Phe84 is the residue to look at first on this target. It is a large aromatic side chain on a helix, with oily neighbors (Ala80, Ile81) on one side and an acidic residue, Glu87, on the other. A good partner therefore has to offer grease and positive charge almost side by side. The target is an Hpt domain-containing protein from Eubacteriales, and the binder is a nanobody. Residues are numbered sequentially along each chain shown, not by an antibody scheme.

Target sequence: MLKFLEDKSCGLLRTSMAEKNYEEAFRAAHTIKGVCQNLRFTRLGKSSSRLSDALHHGWTPEADTLLEQVRADHLAVTAAIRTFQEECEGE

Starting binder sequence: EVQLQASGGGLVQAGGSLRLSCAASGSLSNYNVLAWYRQSPGKERELVAKSLGTLTRYADSVKGRFTISNDAAKNTVDLQMNSLKPEDTAVYYCNAGGLYPGPDGYTSEDVWGQGTQVTVSS

Here is the predicted structure of the unmutated complex.
């Protein structure tokens, strides 16, 4: 089972950004980046890295736009994995 | 727009090996699924191998003999073909597919490379 689908960091990222908890948001984005590096999800890895960098020293004006990019990329990867996994498992 | 170019085909004896390479003119990071297909004369194109990050799947007929891989540094997706059989004779095509939503610079359309002929003699 792919660790990506079990990881809660995308939900945590959304919640922490809404609560303006930018230290937690940074850690969540950094976690997504690390998972993507291990699994070689290049596009989501790039977008999460950019958001992580933008949050490193607190909130920046670009953070909301970068969050939306990470959410879109995460949804695309999630959908692709579910389709791919169903075909591969033959269940 | 990404363009794909498959290479590495040729004539090889049964039991031999070939490595196909698919080079992209732009970044492959916009595509989630990278794949190799093949088509023999008079037959429909069939999946040989596909990858999604570190996940891979192979047609039953090539499992254990073929390996799909990508090299982000070279911006390529390769197919290592070992223990080749005459029934592996086909034109091989690479494919990049995306499942990214929306029109805002994302693409949902597959991109195909030109084919490369693989011929395996007995």
């Amino acid at each position: 089972m792919l660790k990506f689908l079990e990881d809660k960091s995308c939900g945590l990222l959304r919640t922490s950004m809404a609560e303006k908890n930018y230290e937690e948001a940074f850690r969540a984005a950094h976690t997504i980046k690390g998972v993507c590096q291990n699994l070689r999800f290049t596009r989501l890895g790039k977008s999460s890295s950019r958001l992580s960098d933008a949050l490193h020293h607190g909130w920046t004006p670009e953070a909301d736009t970068l969050l939306e990019q990470v959410r879109a990329d995460h949804l695309a990867v999630t959908a692709a994995i579910r389709t791919f996994q169903e075909e591969c498992e033959g269940e | 727009e990404v363009q794909l170019q498959a290479s590495g085909g040729g004539l090889v004896q049964a039991g031999g090996s070939l490595r196909l390479s698919c080079a992209a003119s732009g970044s492959l990071s916009n595509y989630n699924v990278l794949a190799w297909y093949r088509q023999s004369p008079g037959k429909e194109r069939e999946l040989v191998a596909k990858s999604l990050g570190t996940l891979t799947r192979y047609a039953d007929s090539v499992k254990g003999r073929f390996t799909i891989s990508n090299d982000a540094a070279k911006n390529t997706v390769d197919l290592q073909m070992n223990s080749l059989k005459p029934e592996d004779t086909a034109v091989y095509y690479c494919n990049a597919g995306g499942l990214y939503p929306g029109p805002d610079g994302y693409t949902s359309e597959d991109v195909w490379g030109q084919g490369t002929q693989v011929t395996v003699s007995s």

In the starting model, the binder's second loop (CDR2) covers Phe84: Leu52, Leu55 and Arg57 lie against it, while Lys50 also pairs with Glu87. CDR1 sits near the target's Thr42 and Arg43, and CDR3 reaches Arg43, Asp73 and Ala76. All structures and outcomes here are model predictions, not laboratory results, and whether any of these designs really binds is unknown.

Each step below changes the template, meaning the best design so far.

### Step 1: Gly53→Leu with Thr54→Asp

Applied to the template, this pair is predicted to be detrimental to binding the target, so the starting design stays the template. Both positions are in CDR2. Gly53 only grazes the target's Leu39, Arg40 and Phe41, while Thr54 packs against Leu39 and Arg40 and shares a backbone-to-backbone hydrogen bond with Leu39. The model finds no reliable placement for the double mutant. Leucine's extra bulk where glycine sat so close to the target is a possible cause, but the pair can't be separated.

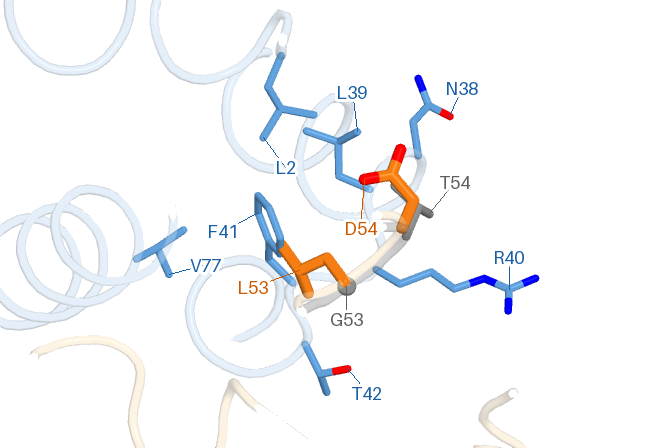
Thr54→Asp and Gly53→Leu laid onto the earlier design's pose, with old side chains gray, new ones orange and target residues, including Leu39, Arg40 and Phe41, blue. Dashes in these pictures mark polar contacts in a single prediction; some don't hold up in repeat predictions, and the text doesn't count them.

### Step 2: Leu55→Phe with Leu99→Phe

These mutations boost predicted affinity for the target, and the double mutant becomes the template. In CDR2, Leu55 rests on the target's Phe84 alone; Phe55 also covers Met1, Leu39 and Phe41. In CDR3, Leu99 hardly meets Ala76, whereas Phe99 packs on Ala76, Ala79 and Ala80. Larger aromatic surfaces on an oily patch probably help, though the split between the two is unknown. In CDR1, Ser29 also gains a hydrogen bond to Lys46, and the backbone of Asn30 gains one to Arg43.

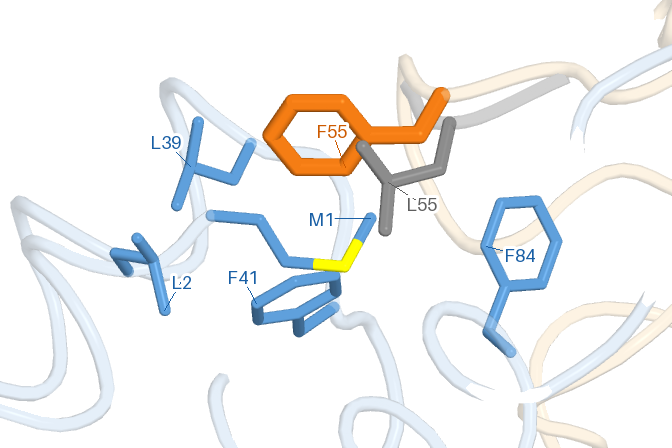
Leu55→Phe beside target residues Met1, Leu39, Phe41 and Phe84.

### Step 3: Lys50→Phe with Phe99→Glu

Engineered into the template, this pair is predicted to loosen binding to the target by a large margin, and the template is unchanged. Lys50 packs on the target's Phe84 and forms a salt bridge with Glu87, which phenylalanine can't do. Phe99 sits on three alanines, and glutamate would bring a negative charge to that greasy surface, a likely source of trouble. With no dependable pose for the mutant, neither change can be blamed alone.

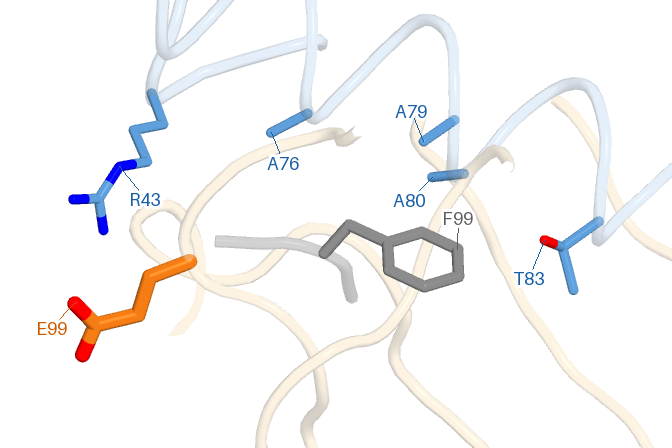
Phe99→Glu laid onto the earlier design's pose, near target residues Arg43, Ala76, Ala79, Ala80 and Thr83.

### Step 4: Asn30→Tyr, Gly53→Leu and Tyr58→His

The triple mutant was evaluated for its effect on binding to the target, and the computed call is strongly unfavorable. The template stands. Asn30, in CDR1, makes a backbone hydrogen bond to the target's Arg43; Gly53 lightly touches Leu39, Arg40 and Phe41; Tyr58, late in CDR2, just reaches Glu91. The model can't settle the mutant on the surface, so its contacts are unknown. Added bulk at 53 is again a plausible problem, but three changes arrive together.

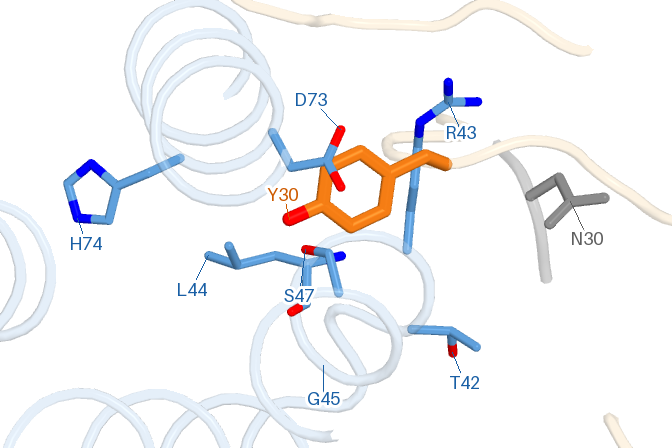
Asn30→Tyr laid onto the earlier design's pose, near target residues Thr42, Arg43, Leu44 and Asp73.

### Step 5: Gly53→Trp with Arg57→Ile

If this pair is applied to the binder, predicted binding goes down, and far down, so the template stays put. Gly53 is the same small residue beside the target's Leu39, Arg40 and Phe41, now swapped for the largest side chain available. Arg57 packs on Phe84, and isoleucine would keep some grease there but drop the positive charge. The resulting pose isn't trustworthy. Tryptophan's size is the simplest suspect, though the loss of Arg57 may contribute.

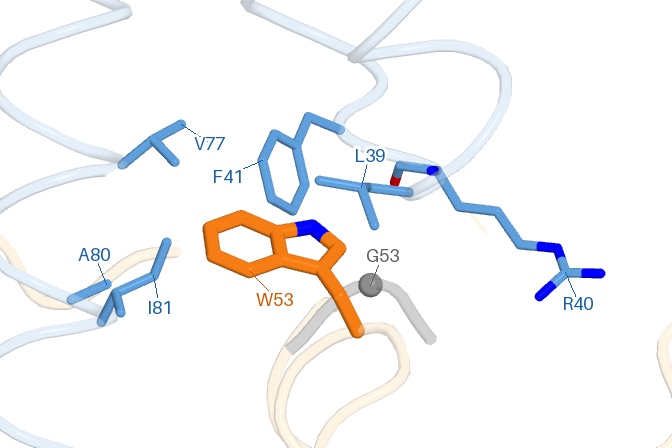
Gly53→Trp near target residues Leu39, Arg40, Phe41, Val77, Ala80 and Ile81.

### Step 6: Lys50→Tyr with Tyr100→Glu

When this pair is introduced into the template, predicted binding to the target declines sharply, and the template is kept. Tyr100, in CDR3, packs on the target's Arg43 and hydrogen-bonds to it. Glutamate there looks tempting on paper, since its charge is opposite to arginine's. But Lys50→Tyr gives up the salt bridge with Glu87 at the same time, which is a reasonable explanation for the drop. The model offers no firm pose, so the worth of Glu100 on its own stays open.

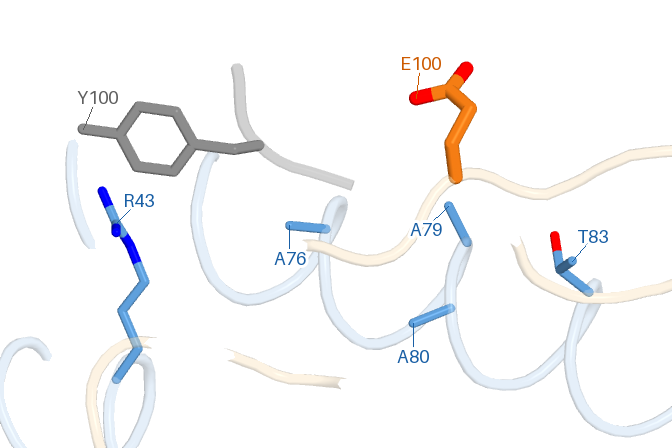
Tyr100→Glu laid onto the earlier design's pose, near target residues Arg43, Ala76, Ala79, Ala80 and Thr83.

### Step 7: Lys50→Ile with Leu52→Phe

Applied to the template, this pair is predicted to be strongly detrimental to binding the target, and the template doesn't change. Leu52 is a central CDR2 contact, packed among the target's Phe41, Ala80, Ile81 and Phe84. Lys50 beside it holds Glu87. Isoleucine can't replace that charge pairing, which probably matters here, while phenylalanine at 52 is greasy but larger. Once more the mutant has no credible placement, and the two effects remain tangled.

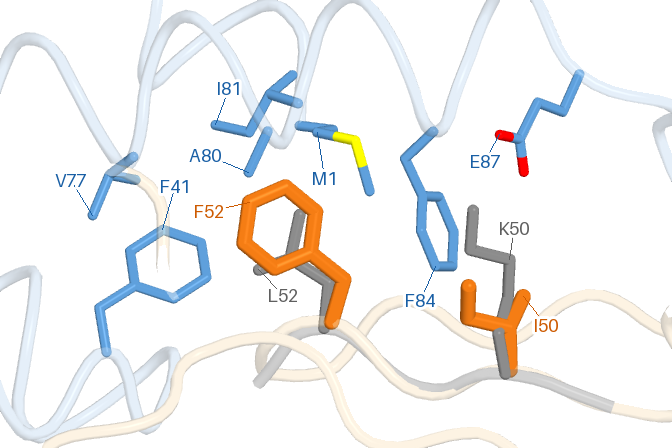
Leu52→Phe and Lys50→Ile laid onto the earlier design's pose, near target residues Phe41, Ala80, Ile81, Phe84 and Glu87.

### Step 8: Val33→Ile with Phe99→Tyr

This pair boosts predicted affinity for the target, and the result is the new template. Val33, in CDR1, only brushes the target's Ala80; the slightly larger Ile33 packs on Ala80, Thr83 and Phe84, which may explain the gain. Position 99 moves the other way, from packing on three alanines to a light touch on Ala76. Elsewhere, Lys50 gains a hydrogen bond to the backbone of Phe84, and Asn32 packs on Ala80. Asn30 trades its backbone bond to Arg43 for a side-chain one, and Ser29 loses Lys46.

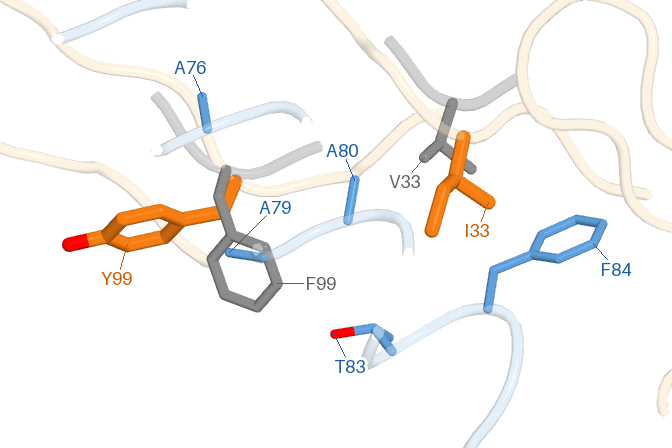
Phe99→Tyr and Val33→Ile near target residues Ala76, Ala79, Ala80, Thr83 and Phe84.

### Step 9: Lys50→Leu with Leu52→Phe

Engineered into the template, this pair is predicted to loosen binding to the target badly, so the template holds. Lys50 now has three roles: packing on the target's Phe84, bonding to that residue's backbone, and the salt bridge with Glu87. Leucine can manage only the first, a likely cost. Leu52→Phe returns from step 7, again without a pose worth reading, so its own share is still unclear.

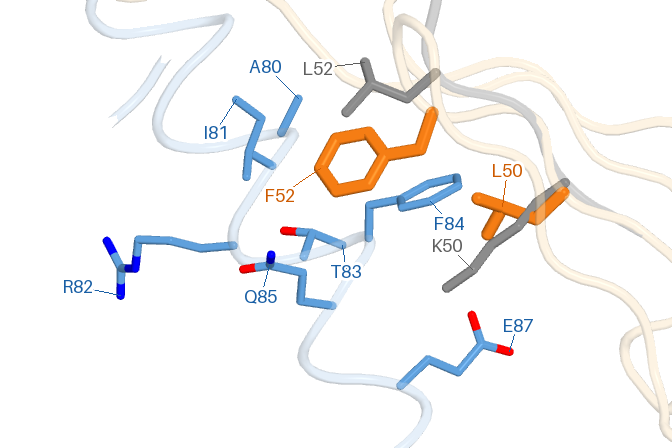
Leu52→Phe and Lys50→Leu laid onto the earlier design's pose, near target residues Ala80, Ile81, Phe84 and Glu87.

### Step 10: Thr54→Ile with Gly98→Ala

The pair was evaluated for its effect on binding to the target, and the predicted call is favorable. It becomes the template. Ile54 keeps what Thr54 had: the backbone-to-backbone bond with the target's Leu39 and the packing on Leu39 and Arg40. Its greasier side chain plausibly suits Leu39 better. Ala98, in CDR3, just meets Arg43, where Gly98 had no lasting contact. In CDR1, Ser29 now bonds to both Arg43 and Lys46, and Asn30 returns to its backbone bond with Arg43. Which mutation matters more isn't resolved.

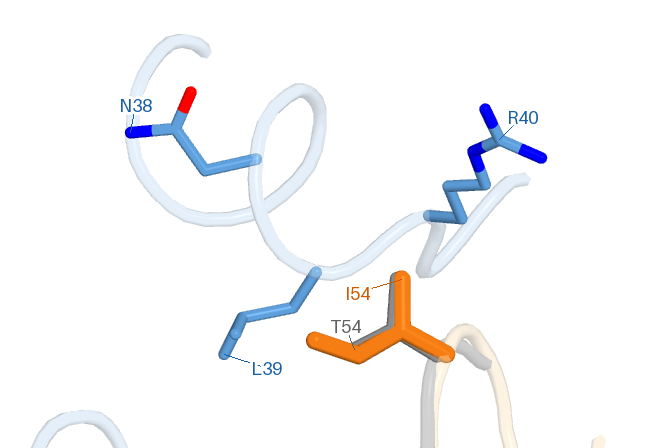
Thr54→Ile near target residues Asn38, Leu39 and Arg40.

### Step 11: Tyr106→Met with Asp110→Ser

If this pair is applied to the binder, predicted binding stays about flat, and the template is retained. Tyr106, in CDR3, packs on the target's Ala79; Met106 shifts to Leu75 and Ala76. Asp110 has no steady target contact, and neither does Ser110. Asn30 loses its packing on Arg43. Swapping one greasy contact for another probably comes out even.

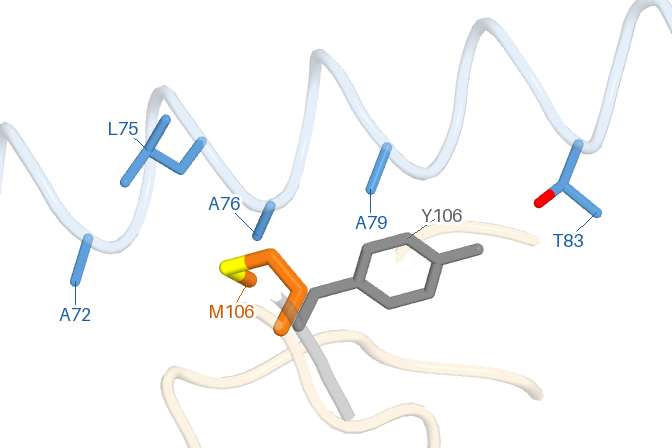
Tyr106→Met near target residues Ala72, Leu75, Ala76, Ala79 and Thr83.

### Step 12: Tyr106→Met with Thr107→Arg

When this pair is introduced into the template, predicted binding to the target holds about steady, so nothing is carried forward. Met106 now covers the target's Leu75, Ala76 and Ala79, a little more than Tyr106 did. Arg107 finds no lasting partner, just like Thr107, and Asn30 again stops packing on Arg43. The wider reach of methionine may be offset by that loss.

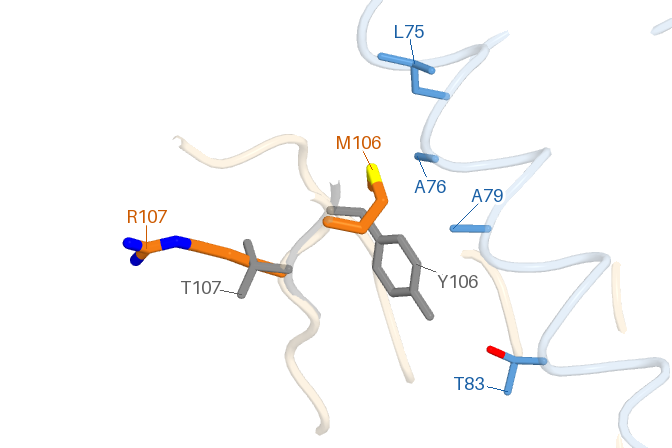
Tyr106→Met and Thr107→Arg near target residues Leu75, Ala76, Ala79 and Thr83.

### Step 13: Leu52→Asp with Thr56→Ile

Applied to the template, this pair is predicted to be severely detrimental to binding the target, and the template survives. Leu52 is buried among the target's Phe41, Ala80, Ile81 and Phe84. Aspartate puts a negative charge into that oily setting, which is the likely culprit. Thr56 merely grazes Phe84, so isoleucine there had less to disrupt, but the mutant has no reliable pose to confirm this.

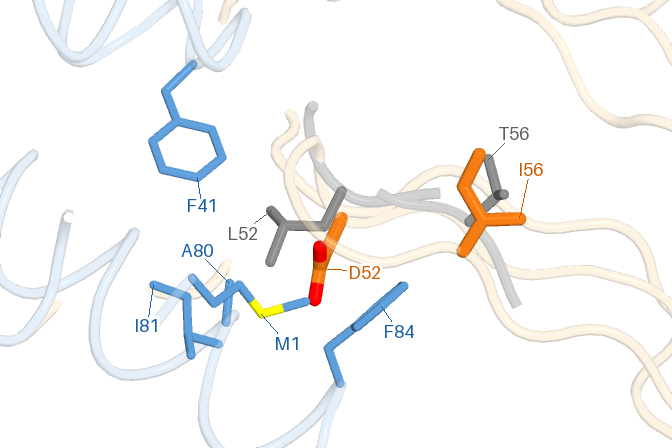
Leu52→Asp and Thr56→Ile laid onto the earlier design's pose, near target residues Met1, Phe41, Ala80, Ile81 and Phe84.

### Step 14: Ile54→Gly with Tyr99→Ile

This pair severely compromises predicted affinity for the target, and the template remains. Tyr99 is better engaged in this template than it was in step 8: it packs on the target's Ala76, Ala79, Ala80 and Thr83, hydrogen-bonds to Thr83, and makes a backbone bond to Arg43. Isoleucine removes the aromatic ring, a probable loss. Ile54→Gly also strips the side chain that covers Leu39 and Arg40. No convincing pose emerges, and the damage can't be divided.

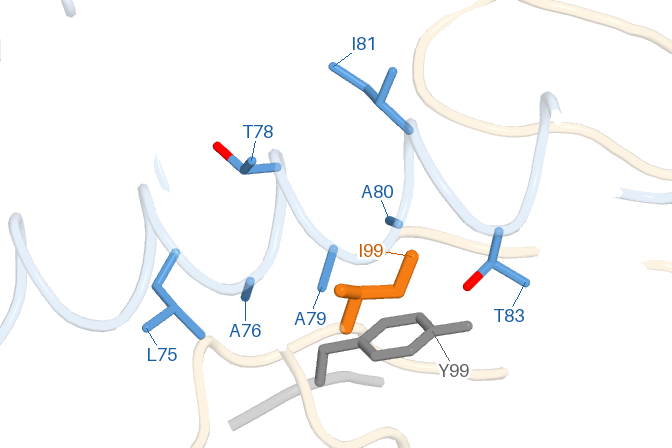
Tyr99→Ile laid onto the earlier design's pose, near target residues Ala76, Ala79, Ala80 and Thr83.

### Step 15: Lys50→Phe with Gly53→Leu

Engineered into the template, this pair is predicted to loosen binding to the target greatly, leaving the template as it was. Both substitutions have appeared before with other partners. Phe50 could still lie on the target's Phe84, but it can't pair with Glu87, and that missing charge is a fair explanation. Leu53 again adds bulk near Leu39, Arg40 and Phe41. The model can't place the mutant confidently.

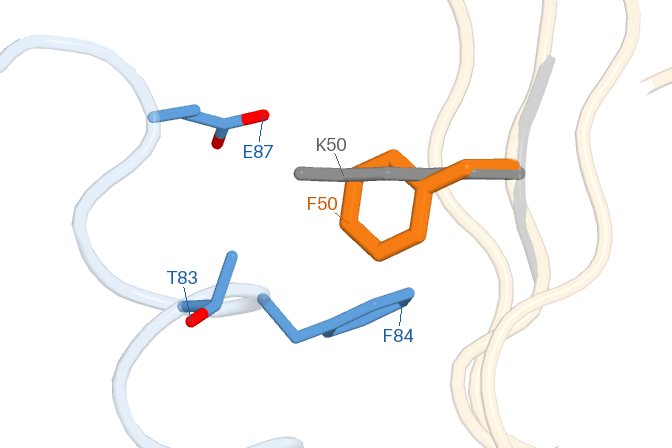
Lys50→Phe laid onto the earlier design's pose, near target residues Thr83, Phe84 and Glu87.

### Step 16: Ser27→Ala with Arg57→Tyr

The pair was evaluated for its effect on binding to the target, and the predicted call is strongly unfavorable, so the template stays. This time there is a pose to read. Tyr57 leaves the target's Phe84 for Cys88 and Glu91, and hydrogen-bonds to Glu91. Ala27 loses a faint touch on Lys46. In CDR1, Ser29 loses its bonds to Arg43 and Lys46, and Asn30 its backbone bond to Arg43. Giving up arginine's positive charge near acidic residues may also hurt.

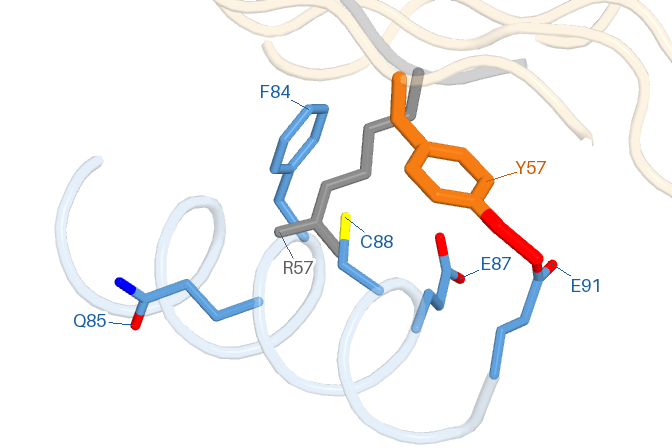
Arg57→Tyr near target residues Phe84, Glu87, Cys88 and Glu91.

### Step 17: Gly97→Leu, Tyr106→Met and Asp110→Ser

If this trio is applied to the binder, predicted binding goes up, and the triple mutant becomes the template. Met106 packs on the target's Leu75 and Ala79. Step 11 tried the other two mutations on the same template without Gly97→Leu and came out flat, so the gain points to Leu97. Yet Leu97, in CDR3, has no steady target contact, and neither does Ser110. The contacts don't explain why it helps.

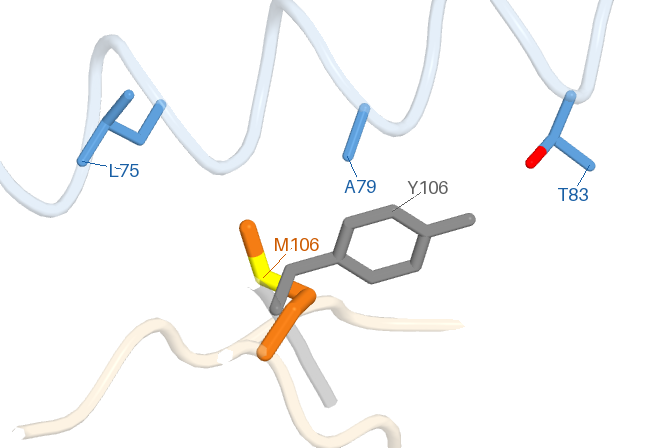
Tyr106→Met near target residues Leu75, Ala79 and Thr83.

### What this target wants from a binder

The design from step 17 is the overall best, predicted to bind far better than the starting one.

Final binder sequence: EVQLQASGGGLVQAGGSLRLSCAASGSLSNYNILAWYRQSPGKERELVAKSLGIFTRYADSVKGRFTISNDAAKNTVDLQMNSLKPEDTAVYYCNALAYYPGPDGMTSESVWGQGTQVTVSS

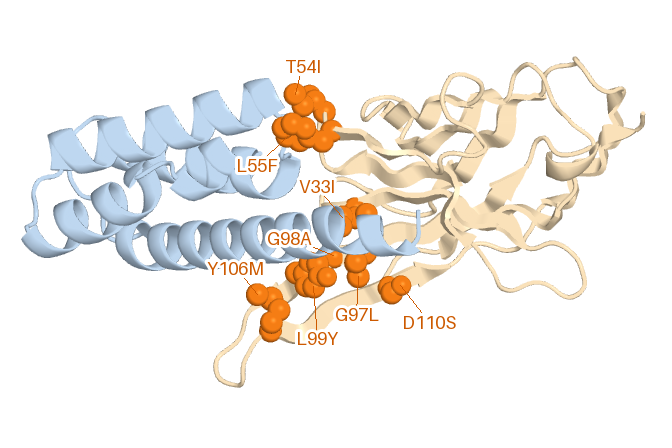
The whole final complex, target pale blue and binder pale orange, with side chains that differ from the start as orange spheres.

The predictions favor a greasy CDR2 center with a positive charge beside it. Leu52 fills the space between the target's Phe41, Ala80, Ile81 and Phe84, and every replacement tried there fell far behind, always with a companion mutation. Phe55 extends the cover to Met1 and Leu39, and Ile54 suits Leu39. Lys50 answers Glu87: phenylalanine, tyrosine, isoleucine and leucine all did badly in its place, again never alone. Arg57 looks worth keeping by the same reasoning.

In CDR1, Ile33 adds grease against Ala80 and Phe84, while Ser29 and Asn30 supply hydrogen bonds to Lys46 and Arg43. In CDR3, position 99 favors an aromatic residue over the alanines, with tyrosine also able to bond to Thr83. Position 106 accepts tyrosine or methionine.

What to avoid, as far as the models show, is bulk at Gly53, acidic side chains on the oily patch, and trading Lys50 for grease. One loose end is the binder's Asp60, which sits near the target's Glu91 with the same charge. No step tests it, so it is a sensible place to look next.